# A nanobody against a type III secretion system protein

A glutamate on a β-strand lay at the centre of the site, with a phenylalanine and a second glutamate nearby. The target was a type III secretion system protein from Enterobacterales, and the binder was a 115-residue nanobody. All structures were computed, and each change in binding reflects how a structure prediction model rated the variant's interface, with nothing measured.

Target sequence: MDMDLVVVRNLQLFFRFAELPYTEVKPCMEWRIGQRAVFVEVHQQRILLTTGRLNPQANLEELRTLQQRWRLERFYGIPQRIYLLSTGIMVSCSPHTASGAEFWYQIYKQQYALLKTLEGEWS

Starting nanobody: QVQLVESGGALVQPGGSLRLSCAASGFTVSEYSTRWYRQAPGKEREWVAGMYTIRRKTSYEDSVKGRFTISRDDARNTVYLQMNSLKPEDTAVYYCNVLLDREYWGQGTQVTVSS

Folding the sequences together gives this model.
Amino acid sequence: MDMDLVVVRNLQLFFRFAELPYTEVKPCMEWRIGQRAVFVEVHQQRILLTTGRLNPQANLEELRTLQQRWRLERFYGIPQRIYLLSTGIMVSCSPHTASGAEFWYQIYKQQYALLKTLEGEWS
Amino acid sequence: QVQLVESGGALVQPGGSLRLSCAASGFTVSEYSTRWYRQAPGKEREWVAGMYTIRRKTSYEDSVKGRFTISRDDARNTVYLQMNSLKPEDTAVYYCNVLLDREYWGQGTQVTVSS
């Protein structure tokens, strides 16, 4: 699949902002950094950005808690999907097509900040 | 300390099958994404398949979809590439790869599909 050069360049810049290990840009990319997971998927030049907190013991109560804490304004107007996998809880969105690496990085930071609230208030 | 060792490459007739193995040490294949790449003579290395363990997802390059299957054996800490319906165009050195703090590569295994 051919990916727009602008999207590729923004993904490479996002890897640097987020301090993610470099990998060749592909339609589906995944990182594990300790208990943090990061997924980036590309569909028709639009990215799906997901940050996860890995915890096999994560449960529906924790999921519901994050859904109650979630606020649209914290994510610059970009709706977030919060869901549970067997490996942990994920926060995912698709930023608008005009967005770039700096905006994706701000969202990424907010996704992880939300997940960290499960480890206790501001610990 | 991270090491990837590919094996199972061979000469095979078109339409045949092979299973490649990638024995891993220094990390756990159940926790980190692994990938297969290949490099044909005179061409750049190209991605073939990936196993994205956290999302429990596999992904394939278009030309191999339906013919190749990536899998793993957690007890042996090994990743596999099952290659069916092989074509002369699949002739290449096949590498496995893992992304940790950086990319780590194996030495590769030669697959030759002669017409």

Numbering runs sequentially along each chain, with no antibody scheme applied. Initially, the binder's CDR2 loop lay against target Glu30, Phe39 and Glu41, CDR1 reached target Glu30 and Arg32, and CDR3 touched the region around target Thr23. Each step made substitutions in the working design, the best nanobody up to that point, and was judged against it.

## CDR2 and the strands bearing Glu30 and Phe39

The first step changed glutamate 31 to serine, tyrosine 52 to phenylalanine and arginine 56 to lysine, and predicted affinity improved. Ser31 only grazed target Arg32, against which the glutamate had packed. Phe52 still rested on target Cys28 and Glu30 but lacked the tyrosine's hydrogen bond to the Cys28 backbone, while Lys56 preserved a hydrogen bond to target Ser86. These contacts did not explain the gain. All three substitutions were carried forward.

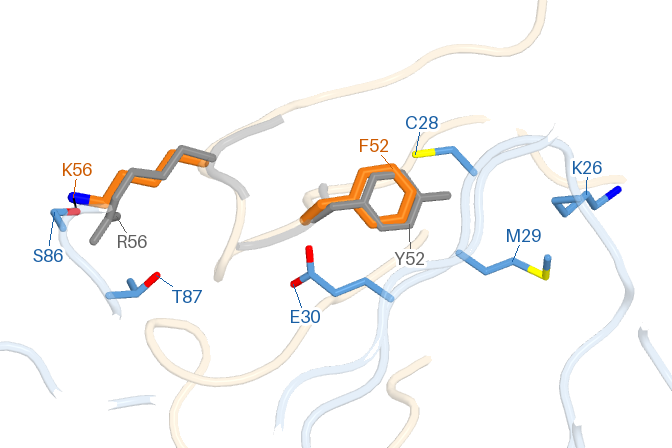
Tyrosine 52 to phenylalanine and arginine 56 to lysine near target Cys28, Glu30 and Ser86, with old side chains gray, new ones orange and target residues blue. Throughout, dashed lines are the polar contacts of just the one model drawn; some don't hold up in repeat predictions, and the text doesn't count them.

According to the model, changing serine 31 to arginine, arginine 55 to proline and leucine 99 to serine greatly decreased binding. No reliable pose emerged. Arg55 had formed salt bridges with target Glu30 and Glu41, hydrogen-bonded to the Met29 backbone and lain against Phe39, while Leu99 had contacted target Pro21, Thr23 and Trp31. Proline offers neither charge nor a backbone NH, although its share of the loss was unknown.

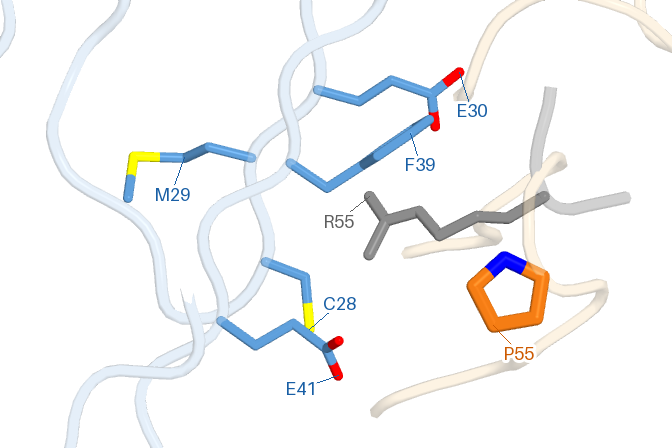
Arginine 55 to proline, with target Met29, Glu30, Phe39 and Glu41.

With isoleucine 54 changed to valine, arginine 55 to tryptophan and leucine 100 to isoleucine, the binder was predicted to grip worse. Val54 retained backbone hydrogen bonds to target Glu30 and Thr87 but no longer reached Arg32 or Phe39. Trp55 exchanged the salt bridges for nonpolar contact with target Phe39, Thr50 and Met90, and position 100 remained peripheral. The new packing may not have repaid what was lost.

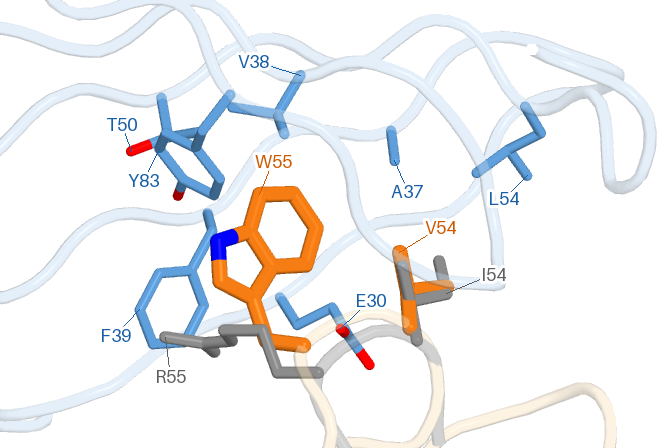
Isoleucine 54 to valine and arginine 55 to tryptophan, with target Glu30, Ala37, Phe39 and Thr50.

When serine 31 to alanine and arginine 55 to threonine were introduced, modelled binding declined sharply. The binder could not be placed with confidence. Since Ser31 had made little contact, the likelier cause was threonine, which is uncharged and probably too short to replace arginine against target Phe39.

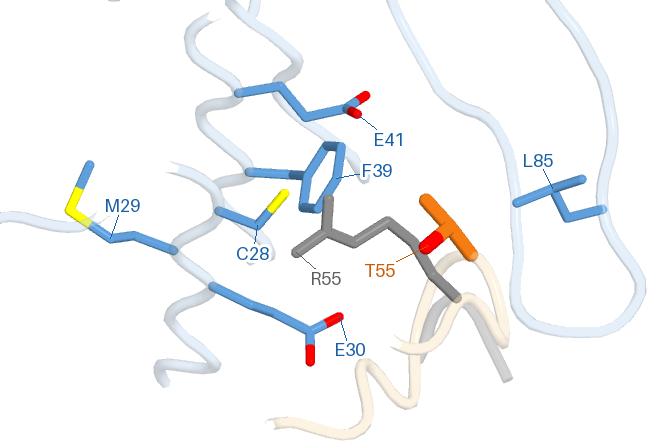
Arginine 55 to threonine, with target Glu30, Phe39 and Glu41.

For isoleucine 54 to valine paired with lysine 57 to tryptophan, predicted affinity weakened greatly. The pose became uncertain. Valine had been compatible with a defined pose earlier, casting suspicion on Trp57. Although Lys57 had only brushed target Cys28 and Glu41, a bulky neutral ring might suit that acidic edge poorly.

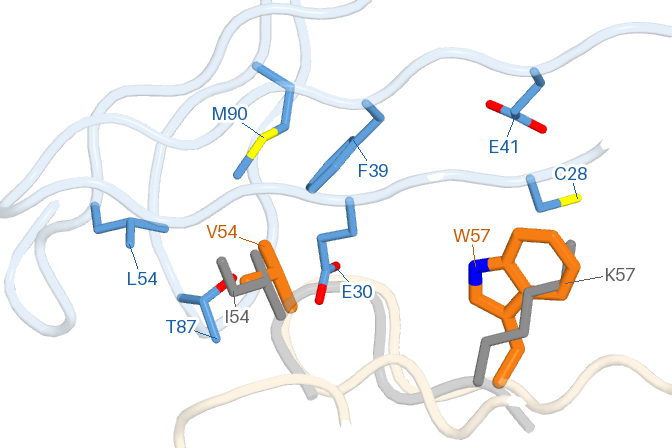
Isoleucine 54 to valine and lysine 57 to tryptophan, with target Cys28, Glu30, Phe39 and Glu41.

The model indicated that serine 31 to aspartate with arginine 55 to glycine decreased binding substantially. It found no dependable arrangement of the chains. Glycine removed the side chain that had engaged target Glu30, Phe39 and Glu41, plausibly a greater loss than the faint contact of Ser31 with target Arg32.

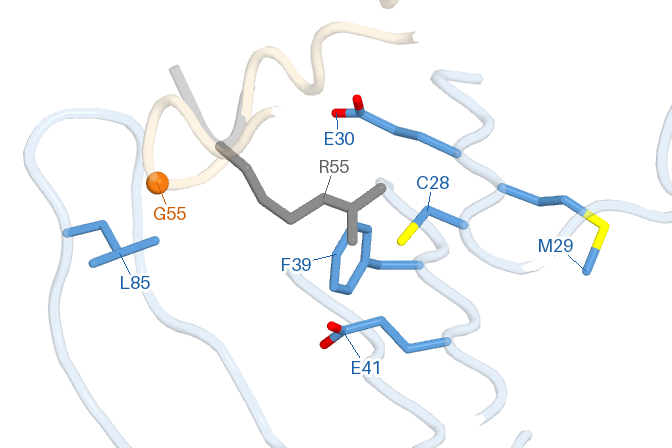
Arginine 55 to glycine, with target Glu30, Phe39 and Glu41.

With arginine 55 changed to phenylalanine and leucine 99 to glutamine, the binder's predicted grip was better. The pose shifted. Phe55 gave up the salt bridges, made a backbone hydrogen bond to target Glu30, and packed against Glu30, Ala37, Val38, Phe39, Thr50 and Met90. Gln99 abandoned the leucine's packing and merely skimmed target Thr23 and Lys26. Elsewhere, binder Phe52 reached target Phe39 and binder Arg35 bonded to the target Cys28 backbone, while binder Tyr32 left target Arg32. A ring fitting this largely nonpolar patch was a plausible explanation, though neither substitution was tested alone. Both entered the working design.

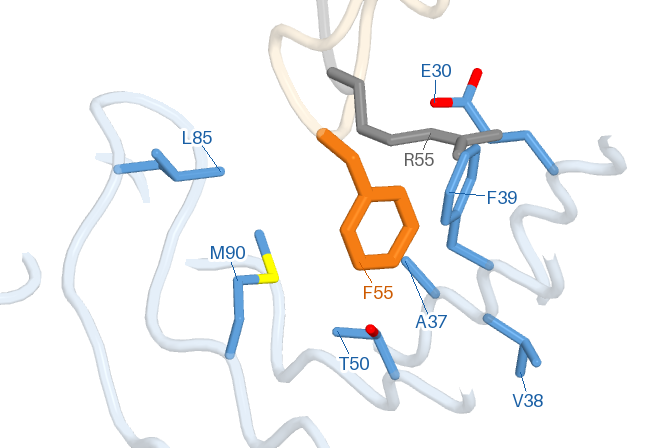
Arginine 55 to phenylalanine, with target Ala37, Val38, Phe39, Thr50 and Met90.

When threonine 53 to isoleucine, isoleucine 54 to alanine and phenylalanine 55 to methionine were introduced, computed binding held roughly steady. Ile53 gained a backbone hydrogen bond to target Glu30, and Ala54 kept its backbone bonds while losing target Arg32. Met55 covered target Phe39, Thr50 and Met90, only part of the ring's footprint. This suggested that the backbone mattered more than the side chain at 54, and that a flexible hydrophobic residue could serve at 55. The working design was unchanged.

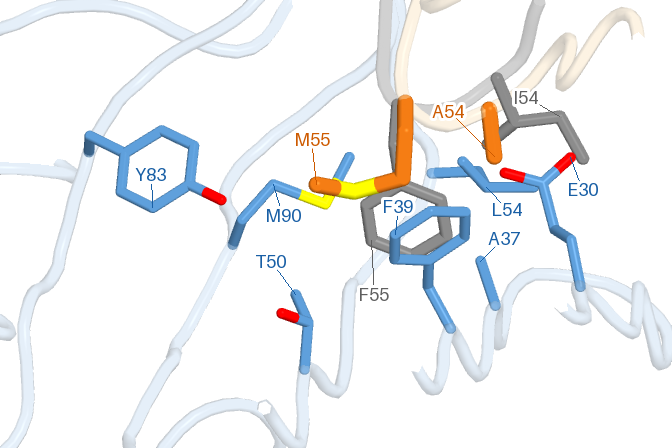
Phenylalanine 55 to methionine and isoleucine 54 to alanine, with target Glu30, Phe39, Thr50 and Met90.

## The flanks of CDR2 and the neighbouring loops

As for threonine 53 to serine, lysine 56 to glycine and aspartate 101 to glycine, predicted affinity was much weaker. Ser53 stayed marginal like the threonine, Gly56 lost the lysine's light touch on target Leu85, Ser86 and Thr87, and position 101 had no lasting contact before or after. Binder Arg35 also lost its bond to target Cys28. Such modest changes did not account for the drop, though the glycines may have loosened their loops.

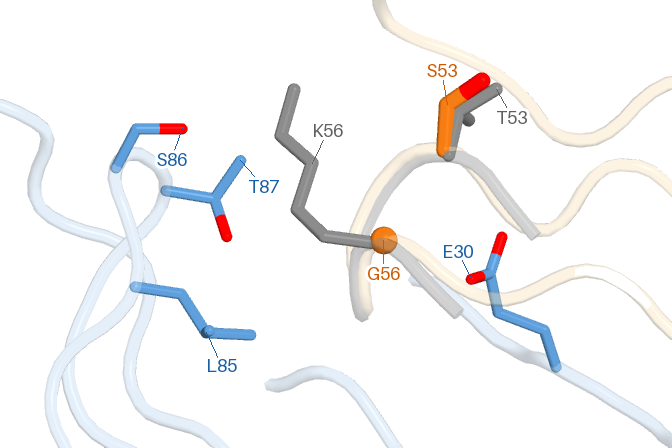
Threonine 53 to serine and lysine 56 to glycine, with target Glu30, Leu85, Ser86 and Thr87.

According to the model, isoleucine 54 to valine, lysine 57 to leucine and glutamine 99 to glycine together decreased binding markedly. No pose was trustworthy. In the working design, Lys57 now lay on target Phe39 and formed a salt bridge with Glu41. Leucine could not supply that charge, which may have contributed.

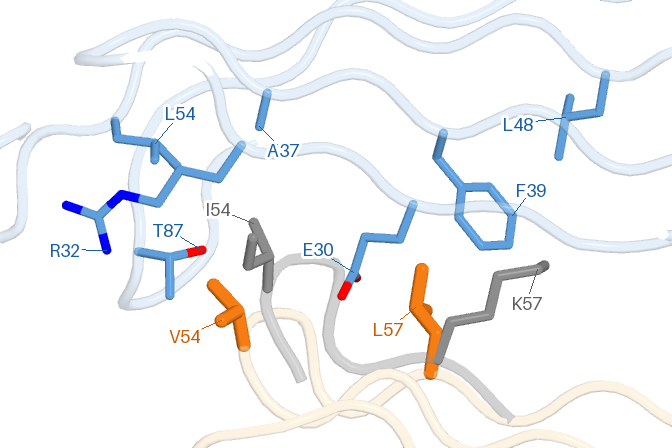
Isoleucine 54 to valine and lysine 57 to leucine, laid onto the earlier design's pose, with target Glu30, Arg32 and Phe39.

With serine 33 changed to asparagine, lysine 56 to arginine and glutamate 103 to methionine, the binder was expected to grip far worse. Its placement was unresolved. Ser33 had hydrogen-bonded to target Glu30, and Glu103 had paired with target Lys26 while lying near the like-charged Glu24. Disturbing those bonds seemed a likelier cause than Arg56, which the starting design had accommodated.

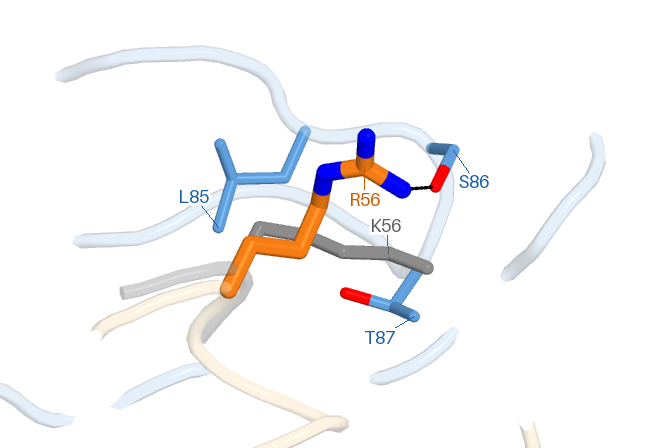
Lysine 56 to arginine, with target Leu85, Ser86 and Thr87.

When phenylalanine 55 to glycine and glutamine 99 to leucine were introduced, predicted binding fell steeply. The model settled on no convincing complex. Leu99 had been tolerated in earlier designs, so the loss probably came from stripping the ring off the patch around target Phe39, Thr50 and Met90.

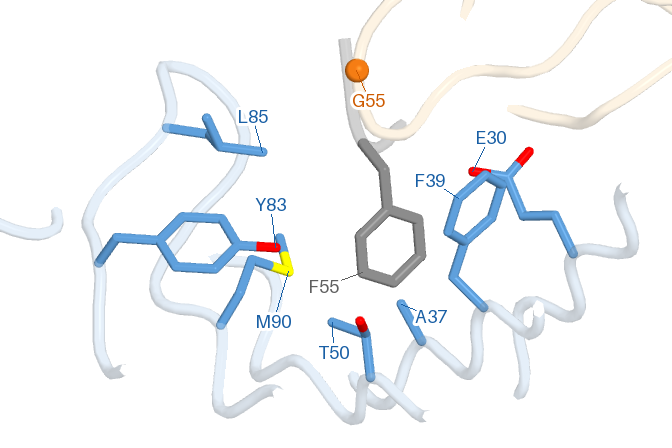
Phenylalanine 55 to glycine, with target Ala37, Phe39, Thr50 and Met90.

## The edge near Cys28 and Glu41, and the adjoining core

Changing phenylalanine 52 to tyrosine and threonine 53 to isoleucine left predicted affinity about as it was. Tyr52 kept the packing on target Cys28, Glu30 and Phe39 and restored the hydrogen bond to the Cys28 backbone. Ile53 made scant contact, and binder Lys65 gained a bond to target His43. The added bonds brought no evident benefit, and the pair was not retained.

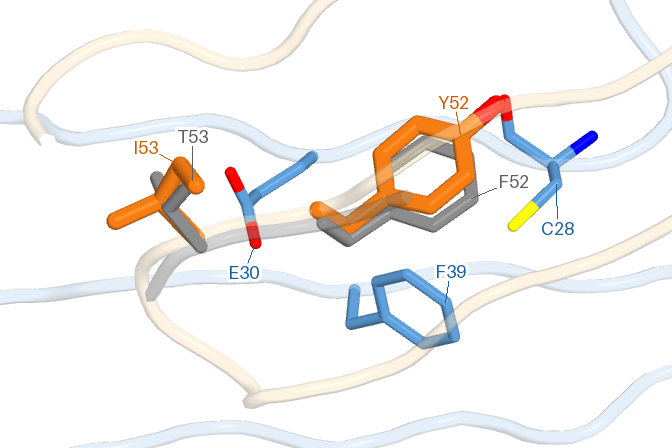
Phenylalanine 52 to tyrosine and threonine 53 to isoleucine, with target Cys28, Glu30 and Phe39.

In the model, serine 59 to glycine alone increased binding. Ser59 had hydrogen-bonded to target Glu41, whereas Gly59 just brushed target Cys28. Binder Trp47 gained packing on target Lys26, while binder Arg35 and Glu103 lost their hold on Lys26, and Arg35 its bond to Cys28. Removing the side chain may have let the framework settle differently, but the contacts gave no firm explanation. Gly59 was carried forward.

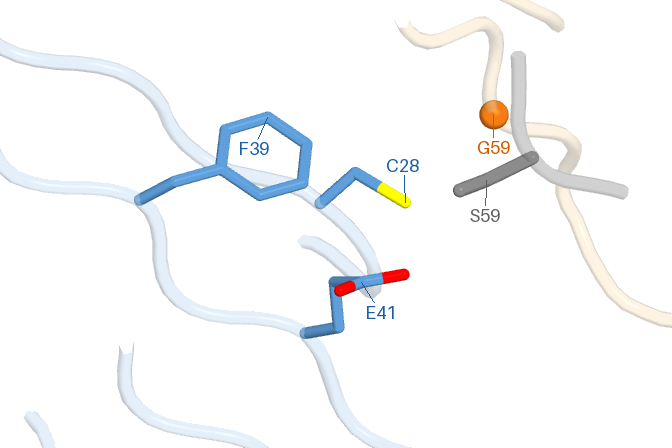
Serine 59 to glycine, with target Cys28, Phe39 and Glu41.

With phenylalanine 52 changed to leucine, isoleucine 54 to tyrosine and glycine 59 to glutamate, the modelled grip was far worse. No pose could be relied on. Leucine removed the ring resting on target Cys28, Glu30 and Phe39, tyrosine added bulk where the backbone met target Glu30 and Thr87, and glutamate probably brought negative charge near target Glu41. Any of these could have been responsible.

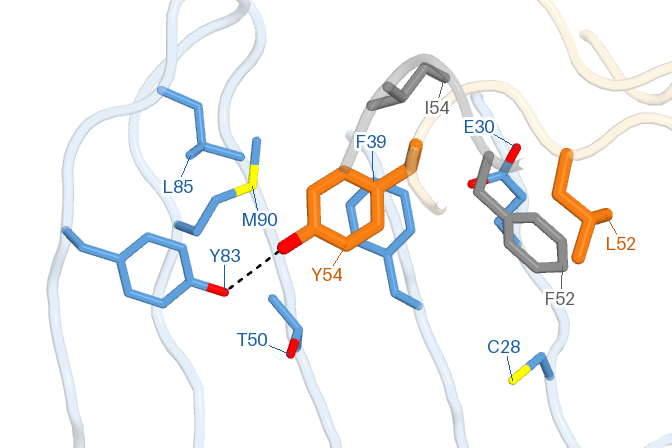
Isoleucine 54 to tyrosine and phenylalanine 52 to leucine, with target Cys28, Glu30 and Phe39.

When phenylalanine 52 to tyrosine and phenylalanine 55 to arginine were introduced, computed binding declined greatly. The complex was poorly defined, although both residues had been present at the start. Tyr52 had recently been tolerated, which implicated the loss of Phe55 from the nonpolar patch. Arginine may have depended on the earlier pose and on the binder's former Leu99 contacts.

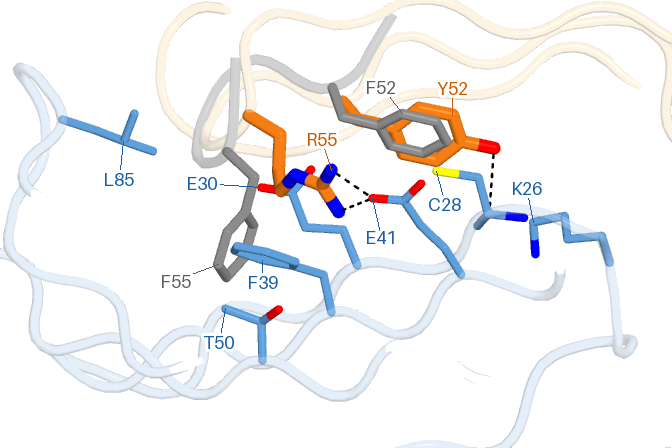
Phenylalanine 55 to arginine and phenylalanine 52 to tyrosine, with target Cys28, Glu30, Phe39 and Glu41.

For glycine 59 to aspartate alone, predicted affinity weakened drastically. The binder had no assured position. Gly59 had sat beside target Cys28, and the earlier serine had reached target Glu41, so a carboxylate here might be both crowded and repelled. That reading also fitted the variant carrying Glu59.

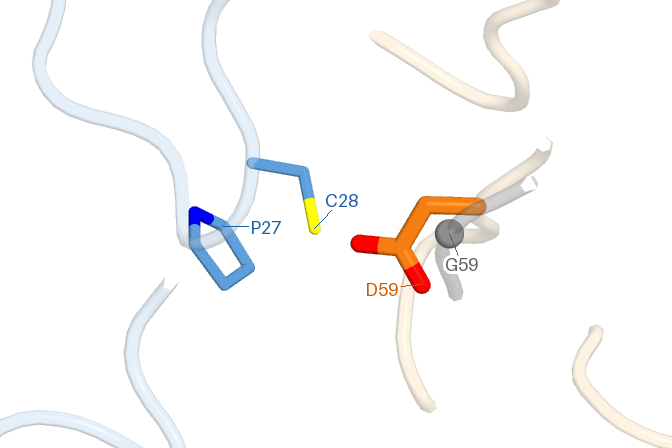
Glycine 59 to aspartate, with target Pro27 and Cys28.

According to the model, serine 33 to tryptophan, isoleucine 54 to phenylalanine and lysine 57 to asparagine decreased binding severely. It offered no credible pose. The substitutions placed large rings at two positions that had bonded to target Glu30 and removed the charge paired with target Glu41, but their effects could not be separated.

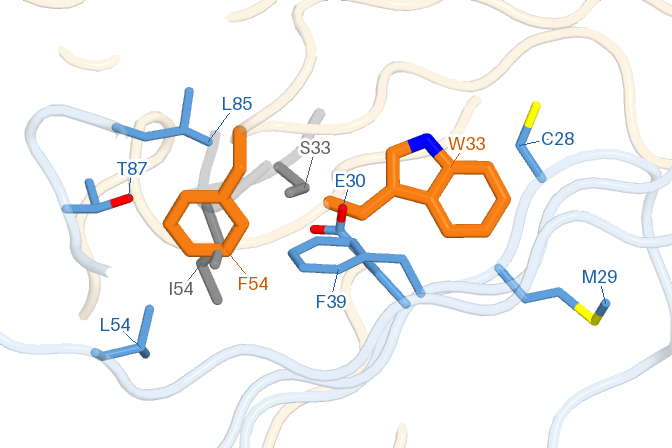
Isoleucine 54 to phenylalanine and serine 33 to tryptophan, with target Cys28, Glu30, Phe39 and Thr87.

## The complete interface

The best design was the one produced by serine 59 to glycine, and it also carried Ser31, Phe52, Phe55, Lys56 and Gln99. It was predicted to bind far better than the starting nanobody, with a confidently modelled interface.

Final nanobody: QVQLVESGGALVQPGGSLRLSCAASGFTVSSYSTRWYRQAPGKEREWVAGMFTIFKKTGYEDSVKGRFTISRDDARNTVYLQMNSLKPEDTAVYYCNVQLDREYWGQGTQVTVSS

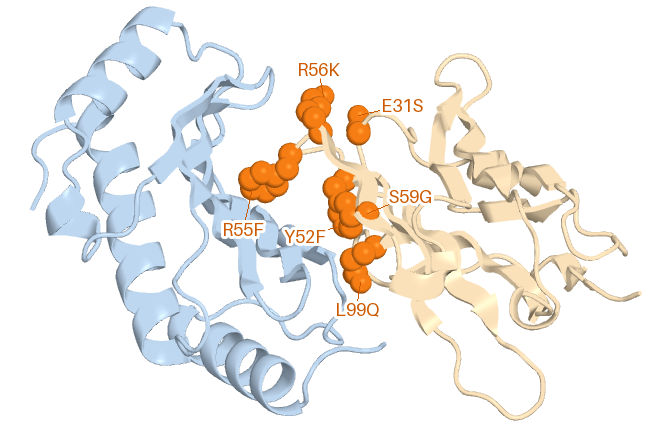
The whole final complex, with the target pale blue, the binder pale orange and side chains that differ from the start as orange spheres.

The predictions favored an interface carried by CDR2. Binder position 55 was best served by a sizeable hydrophobic side chain on the patch around target Phe39, Thr50 and Met90, with phenylalanine retained and methionine tolerated. Target Glu30 accepted hydrogen bonds from the binder backbone at 54 and 55 and from a small hydroxyl at 33. Phenylalanine or tyrosine suited binder position 52, and lysine at 57 complemented target Glu41. Glycine was preferred at 59, with binder Trp47 lying on target Lys26, Pro27 and Cys28, and binder Lys56 on target Leu85.

The clearest thing to avoid was an acidic residue at binder position 59. The predictions also disfavored glycine, proline or threonine at 55, aromatic rings at 54, larger residues at 33, glycine at 56 and loss of the positive charge at 57, although each of these was seen only alongside other substitutions.